Tuning a minibinder against a laminin G-like domain of mouse perlecan

Target sequence: TTPSMSGAGSYLALPALTNTHHELRLDVEFKPLEPNGILLFSGGKSGPVEDFVSLAMVGGHLEFRYELGSGLAVLRSHEPLALGRWHRVSAERLNKDGSLRVDGGRPVLRSSPGKSQGLNLHTLLYLGGVEPSVQLSPATNMSAHFHGCVGEVSVNGKRLDLTYSFLGSQGVGQCYDSSPC

Starting binder sequence: GNLIEEVKGVKLSFFLRVEVRAGLITPEEAKKIEEARKANPEISDAEHIVIVMEMIEARKAAAAQ

Backbone model:
């Protein structure tokens, strides 16, 4: 099925990501209806600097962000994404180095600053927003919940089950058009 | 597709592997860039992008002859 996120406090919570210390690849199909909204988030639990990973629509562009403990990496799409259209994003990280590719276009390549290389995540994996008890990191640069459709989501090449494996949800309906390019 | 991890015994950095997979540079071009990066380990993200673009432009110029 294809979740529809209302944007009004909506979220879909999935089992926590594992094996993310050195590498992470996220592949997400989605159809945004608004130019702003957090698409994916998972956060850490350690120290005064909170590790996290996020994908968000910010001012019409897609941003991939991660914090490894020594400064923020921000990868922003070259072009704004058309609203009401299906997009496919691939976001990858190997240690400090990240890439973001939208709709098969030219990759955006960046590294986080400093010496930290490991991503330590402890929260559940959130799509479209976070549940009320979870603080969305301000470093994501997006507090609005996603309004739109979420298609296939894969982590490290493994497709997630958005229908039967979620651990919590709010404001989630169904989209009846799936048109991955 | 899978990332190419090395070319003729030279291990490629993540950025070069991504660019080869994306079809922006050839594996042989990636090897040359990796060797240059090892000779100058302070290459920044911005410098990496410039090197890749220069390699692409040189290949286009050679093909036009």
């Amino acid at each position: 099925t294809t979740p529809s996120m209302s944007g009004a406090g909506s979220y879909l919570a999935l089992p926590a990501l594992t094996n993310t210390h050195h590498e992470l690849r996220l592949d997400v199909e989605f159809k945004p209806l608004e130019p702003n909204g957090i698409l994916l988030f998972s956060g850490g639990k350690s120290g005064p600097v909170e590790d996290f990973v996020s994908l968000a629509m910010v001012g019409g562009h897609l941003e991939f962000r991660y914090e490894l403990g020594s400064g923020l990496a921000v990868l922003r799409s070259h072009e704004p994404l058309a609203l009401g259209r299906w997009h496919r994003v691939s976001a990858e990280r190997l240690n400090k180095d990240g890439s973001l590719r939208v709709d098969g276009g030219r990759p955006v390549l960046r590294s986080s600053p400093g010496k930290s290389q490991g991503l330590n995540l402890h929260t559940l994996l959130y799509l479209g927003g976070v549940e009320p008890s979870v603080q969305l990191s301000p470093a994501t640069n997006m507090s609005a919940h996603f309004h739109g459709c979420v298609g296939e989501v894969s982590v490290n090449g493994k497709r997630l089950d958005l229908t039967y494996s979620f651990l919590g949800s709010q404001g989630v309906g169904q989209c009846y058009d799936s048109s991955p390019c | 597709g899978n990332l190419i991890e090395e070319v003729k015994g030279v291990k490629l950095s993540f950025f070069l592997r991504v660019e080869v997979r994306a079809g922006l540079i050839t594996p042989e071009e990636a090897k040359k860039i990796e060797e240059a990066r090892k000779a100058n380990p302070e290459i920044s993200d911005a410098e990496h992008i410039v090197i890749v673009m220069e390699m692409i432009e040189a290949r286009k110029a050679a093909a036009a002859q």

The target was a laminin G-like domain of basement membrane-specific heparan sulfate proteoglycan core protein (perlecan). The site spanned strand residues Arg25, Glu92, Leu94, Asp97, Gly98, Ser99, Arg101, Leu109, Arg110 and Ser111, plus loop residues Gly104, Arg106 and Pro107. The 65-residue binder initially met it mainly through helix 2. All structures and outcomes here were predicted rather than measured, so real binding may differ.

Each variant was built on the running best and compared with it. Substitutions always refer to the binder.

The first variant, Phe15Thr with Ala22Gln and Met53Gln, was far less likely to bind, by the model. In helix 2, Phe15 had rested against the target's Asp97, Leu109 and Arg110, and Ala22 against Pro107, while Met53 in helix 4 only grazed Arg106. No reliable complex emerged. Losing the large aromatic ring was one plausible cause, and the starting design remained the running best.

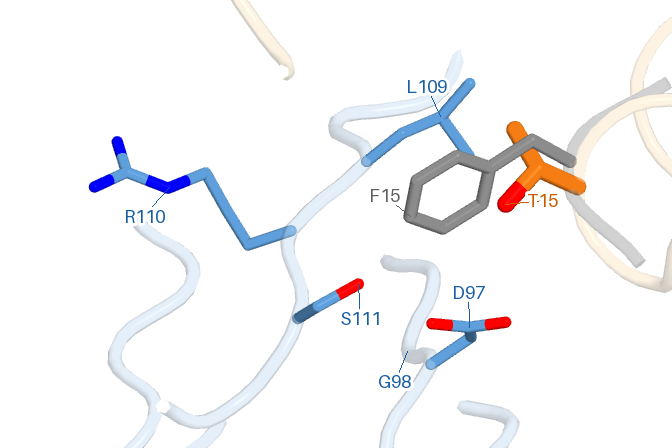
Phe15Thr laid onto the earlier pose near target Asp97, Leu109 and Arg110, with the old side chain gray, the new one orange and target residues blue. Here and below, any dashes link polar atoms that lie close in one sampled model; the text counts only contacts that most of the models share.

Phe15Ile with Val18Ile was predicted to bind much worse. Val18, also in helix 2, had sat against the target's Ser99, Pro107 and Leu109, but the variant could not be placed with confidence. Both replacements were hydrophobic, which suggested that shape mattered as well as greasiness. Neither was kept.

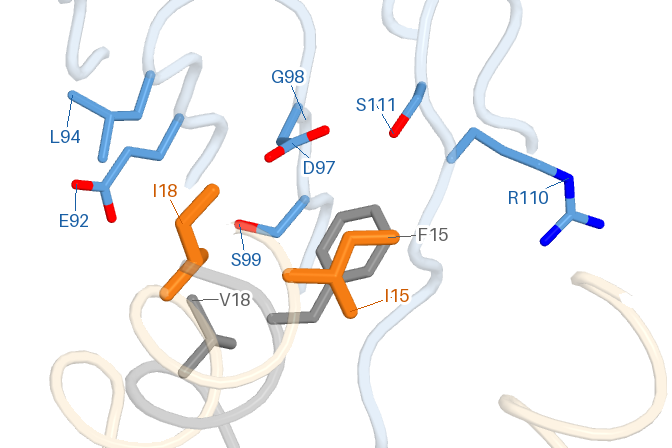
Val18Ile and Phe15Ile, with target Asp97, Ser99 and Arg110.

With Phe14Trp, Glu19Gln and Arg21Ala, predicted affinity fell sharply. Along helix 2, Phe14 had covered the target's Glu92, Leu94, Asp97, Gly98 and Ser99, Glu19 had leaned on Leu109, and Arg21 had formed a salt bridge with Glu92, despite lying near the like-charged Arg25. The binding mode became uncertain, so the bulkier ring and the lost charges could not be weighed separately. The variant was dropped.

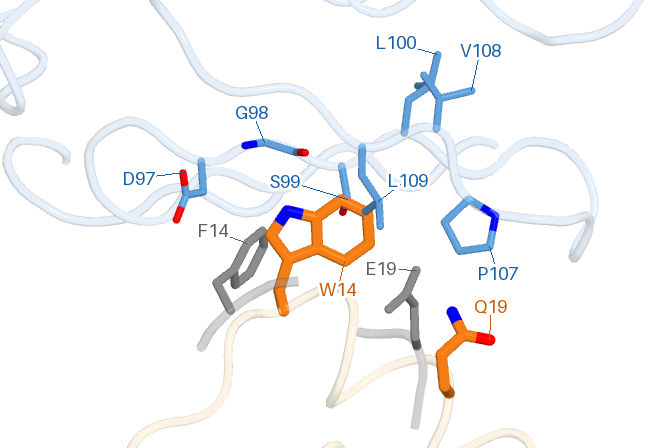
Phe14Trp and Glu19Gln laid onto the earlier pose, with target Asp97, Ser99 and Leu109.

Combining Phe15Asn, Leu24Tyr and Asp45Met was expected to reduce affinity greatly. The loop residue Leu24 had touched the target's Arg106 and Pro107. Asp45 in helix 4 had lain against Arg110 and hydrogen bonded to the Ser111 backbone, which methionine's side chain could not mimic. Again no dependable pose appeared, as with every variant lacking Phe15, and the starting design stayed.

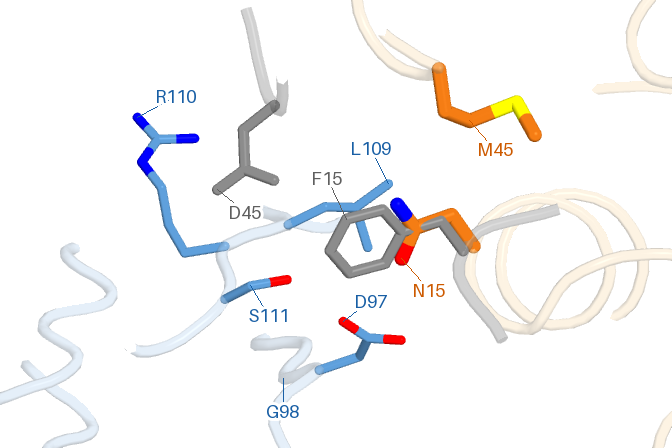
Phe15Asn and Asp45Met, with target Asp97, Arg110 and Ser111.

Met53Gln with Glu57Asp, both in helix 4, was predicted to strengthen binding. Where methionine had merely brushed the target's Arg106, glutamine hydrogen bonded to it, as suits an amide oxygen facing a guanidinium group. Position 57 had no stable contact either way, making Gln53 the likelier contributor. This also hinted that it had not been the problem in the first variant. The pair became part of the running best.

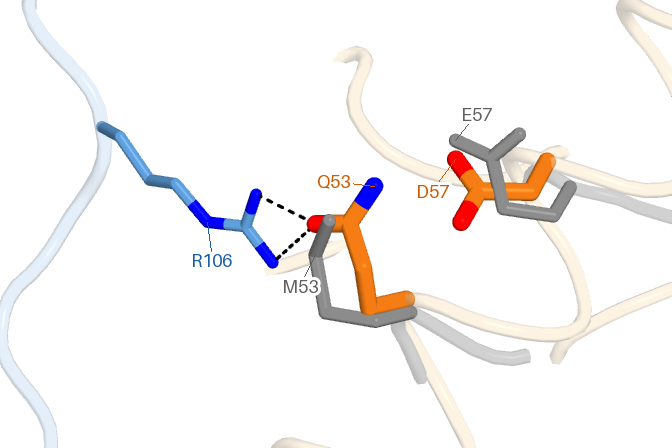
Met53Gln and Glu57Asp, with target Arg106.

Next, Arg17Glu, Val18Ile and Leu24Asn were expected to enhance affinity greatly, and the binder shifted on the target. Ile18 retained Pro107 but left Ser99 and Leu109. Asn24 gave up Arg106 and Pro107 and only skimmed Arg101. In helix 2, position 17 went from grazing Leu94 to placing a negative charge near Glu92, ordinarily unfavorable.

The local contacts thus explained little, and the benefit may have come from the new seating. Binder Val7 now reached Leu109, and Val10 reached Asp97 and Leu109, while Phe15 released Asp97 and Arg110, and Glu19 left Leu109. All three substitutions were carried forward, including Val18Ile, which had fared so differently alongside Phe15Ile.

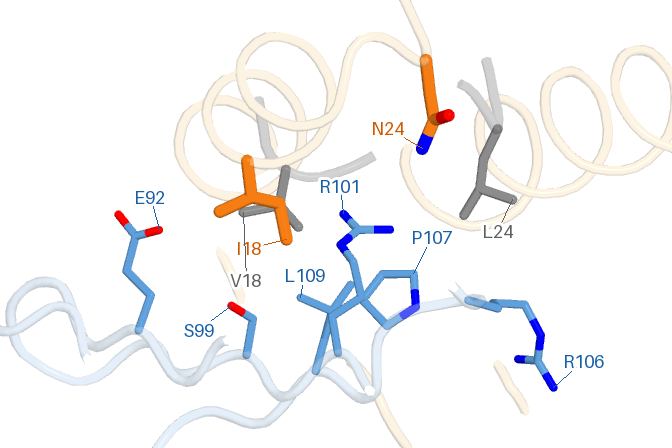
Val18Ile and Leu24Asn, with target Ser99, Arg101, Arg106, Pro107 and Leu109.

Predicted affinity increased with Val7Ile, Ile33Phe and Ala58Lys. Position 7 in helix 1 stayed on the target's Leu109, where isoleucine's extra carbon may have made a snugger hydrophobic fit. Positions 33 and 58, in helices 3 and 4, made no lasting target contact before or after. Elsewhere, binder Glu6 gained a salt bridge with Arg110, and Phe14 lost contact with Leu109. This variant became the running best.

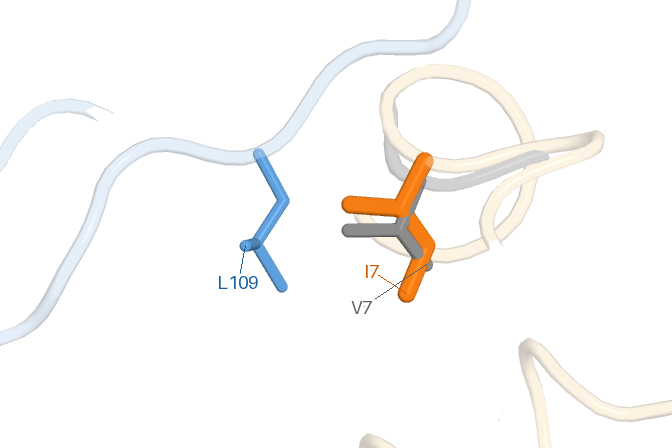
Val7Ile, with target Leu109.

The variant carrying Ile4Leu, Ile7Ala and His48Arg was predicted to bind far worse. Ala7 scarcely reached the target's Leu109, and binder Val10 lost its hold on that leucine too. Positions 4 and 48, in helices 1 and 4, stayed clear of the interface. The thinned hydrophobic cover on Leu109 was the most apparent explanation, and the variant was discarded.

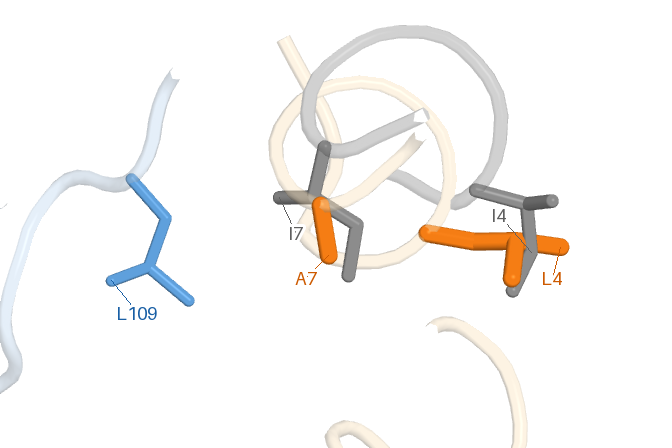
Ile7Ala and Ile4Leu, with target Leu109.

Lys8Asp, Val10Ala and Gln53Ala together were predicted to weaken binding severely. In the loop after helix 1, Val10 had nestled among the target's Asp97, Leu109, Arg110 and Ser111, whereas alanine kept only Leu109. Asp8, like the lysine, made only glancing contacts. Ala53 left Arg106, binder Glu6 stopped packing against Arg110, and Lys11 lost a backbone hydrogen bond to Asp97. New contacts, including a salt bridge from binder Asp57 to Arg106, apparently did not compensate. None of the three was retained.

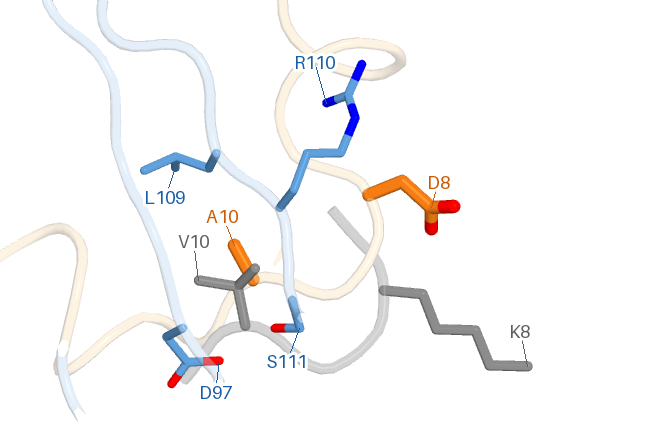
Val10Ala and Lys8Asp, with target Asp97, Leu109, Arg110 and Ser111.

Gly9Asn with Phe14Asn was less likely to bind, by the model. Loop position 9 remained at the fringe of the target's Asp97 and Ser111. Asn14 kept Leu94 and Asp97, even hydrogen bonding to the latter, but abandoned Glu92, Gly98 and Ser99. Binder Val10 also left Ser111, and Ile18 moved from Pro107 to Glu92. A small amide seemed a poor exchange for a flat ring lying over the strands, and the running best stood.

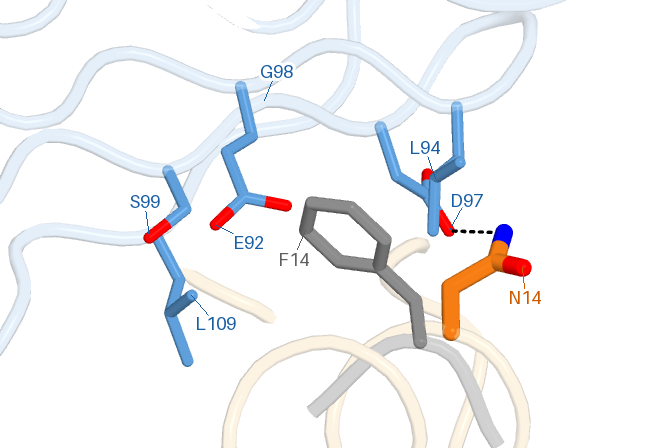
Phe14Asn, with target Glu92, Leu94, Asp97, Gly98 and Ser99.

Val10Leu with Lys60Phe was expected to reduce affinity. Leu10 kept the target's Asp97, Leu109 and Arg110 but not Ser111, and binder Glu6 no longer packed against Arg110. In helix 4, Phe60 lost lysine's faint contact with Gly104. Taken with the alanine result, this suggested that valine was about the size this niche accommodated, so it stayed along with Lys60.

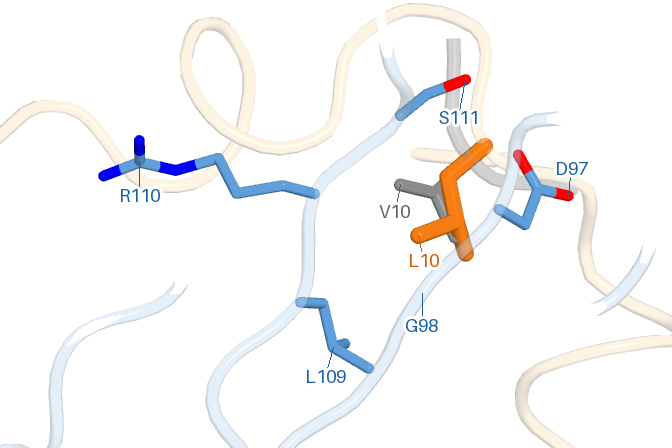
Val10Leu, with target Asp97, Leu109, Arg110 and Ser111.

Glu6Tyr plus Glu19Arg brought a large decrease in predicted affinity. In the running best, Glu6 of helix 1 formed a salt bridge with the target's Arg110, and Glu19 formed another with Arg101. The variant removed both acids, put a positive charge where one had met an arginine, and yielded no trustworthy pose. Lost charge complementarity was a reasonable reading, and both glutamates were retained.

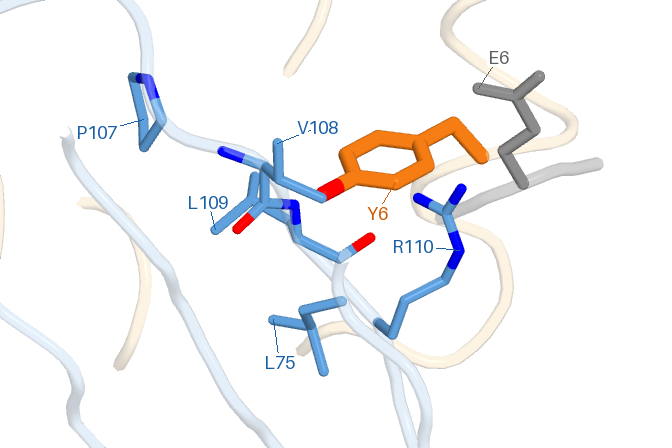
Glu6Tyr laid onto the earlier pose, with target Leu109 and Arg110.

Ile7Ala with Asn40Arg and His48Arg was predicted to bind worse. Once more Ala7 hardly met the target's Leu109 and binder Val10 slipped off it, and this time the Glu6 salt bridge to Arg110 also went. Neither loop position 40 nor position 48 engaged the target. The repeat pointed to position 7, though both alanine variants also carried His48Arg. It was not kept.

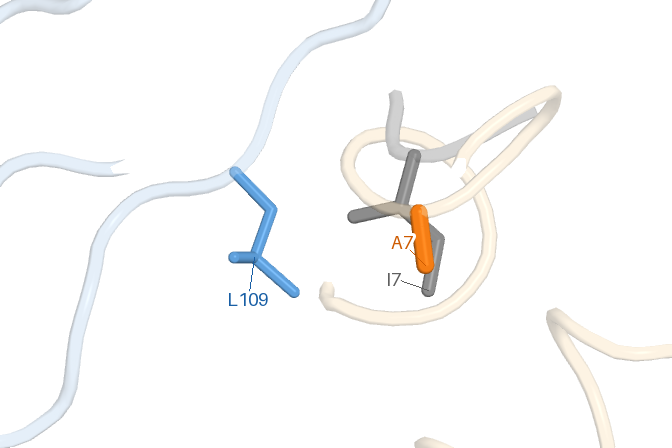
Ile7Ala, with target Leu109.

Glu6Asp and Phe14Trp were predicted to weaken binding. The shorter Asp6 still touched the target's Arg110 but lost the salt bridge. Trp14 kept phenylalanine's partners and added Arg93, yet binder Ile18 came off Pro107 and Arg21 stopped packing against Arg25. The larger ring may have displaced its helix neighbors, so broader coverage was not necessarily useful. The running best was unchanged.

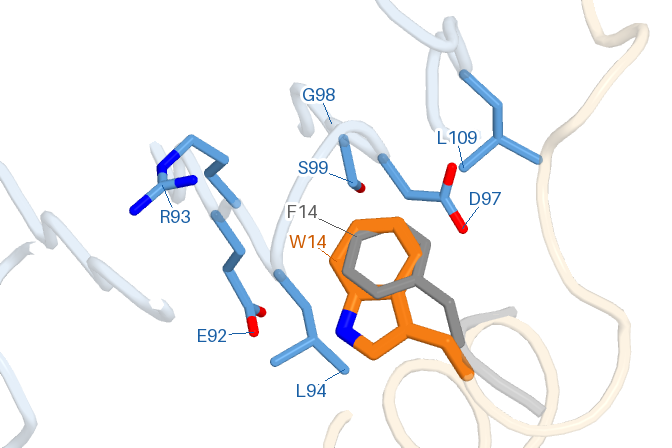
Phe14Trp, with target Glu92, Arg93, Leu94, Asp97 and Ser99.

With Glu19Pro and Gln53Glu, the binder was much less likely to bind, by the model. Its contacts with the target's Arg101 and Arg106 could not be followed, since no convincing complex formed. Glutamate beside Arg106 looked chemically reasonable, whereas proline removed the acid facing Arg101 and could have distorted helix 2. Proline was therefore the stronger suspect, and both were dropped.

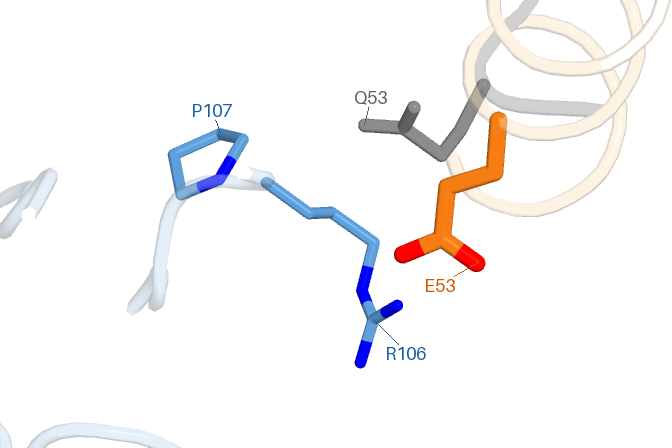
Gln53Glu laid onto the earlier pose, with target Arg106 and Pro107.

Glu6Asp, Ile7Val and Glu19Gln were expected to reduce affinity substantially. Here Asp6 preserved the salt bridge with the target's Arg110, so aspartate could reach it in some settings. However, Val7 made only marginal contact with Leu109, and neutral Gln19 traded the Arg101 salt bridge for a light touch on Pro107. Gains elsewhere, including a backbone hydrogen bond from binder Gly9 to Ser111, evidently fell short, and the variant was set aside.

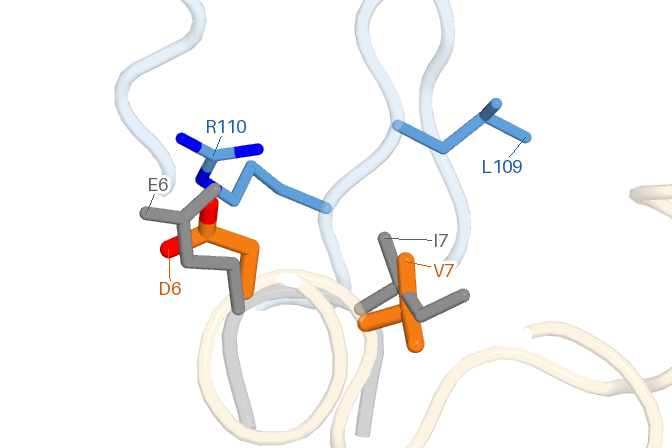
Glu6Asp and Ile7Val, with target Leu109 and Arg110.

The overall best was the seventh variant, carrying Val7Ile, Arg17Glu, Val18Ile, Leu24Asn, Ile33Phe, Met53Gln, Glu57Asp and Ala58Lys. It was predicted to bind far better than the starting design, with a confidently modelled interface.

Final binder sequence: GNLIEEIKGVKLSFFLEIEVRAGNITPEEAKKFEEARKANPEISDAEHIVIVQEMIDKRKAAAAQ

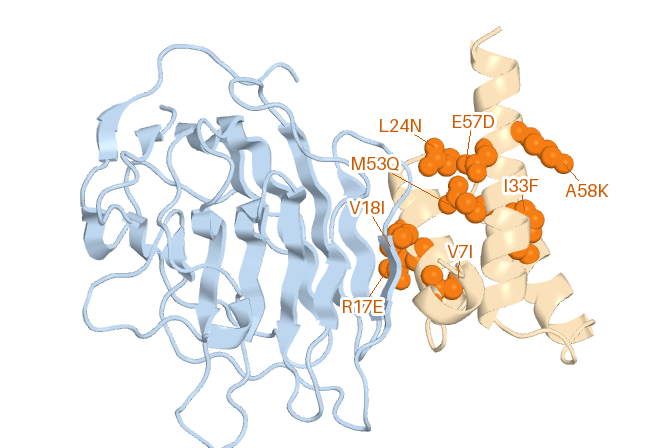
The final complex, with the target pale blue, the binder pale orange and side chains that differ from the start as orange spheres.

For this target, the predictions favored a closely fitted hydrophobic center. Binder Ile7, Val10 and Phe15 gathered on the target's Leu109, Phe14 lay across Glu92, Leu94 and Asp97 through Ser99, and Ile18 met Pro107. Around that center they favored polar partners for the target's charges: Glu6 for Arg110, Glu19 for Arg101, Arg21 for Glu92, Gln53 for Arg106, and the Lys11 backbone for Asp97.

They argued against shrinking position 7, resizing Val10, replacing either phenylalanine, or removing the acids at 6 and 19. The like-charge pairings of Glu17 with target Glu92 and Arg21 with target Arg25 appeared tolerable. Because every variant combined substitutions, these preferences were inferred from recurring patterns, and none was established for a single residue alone.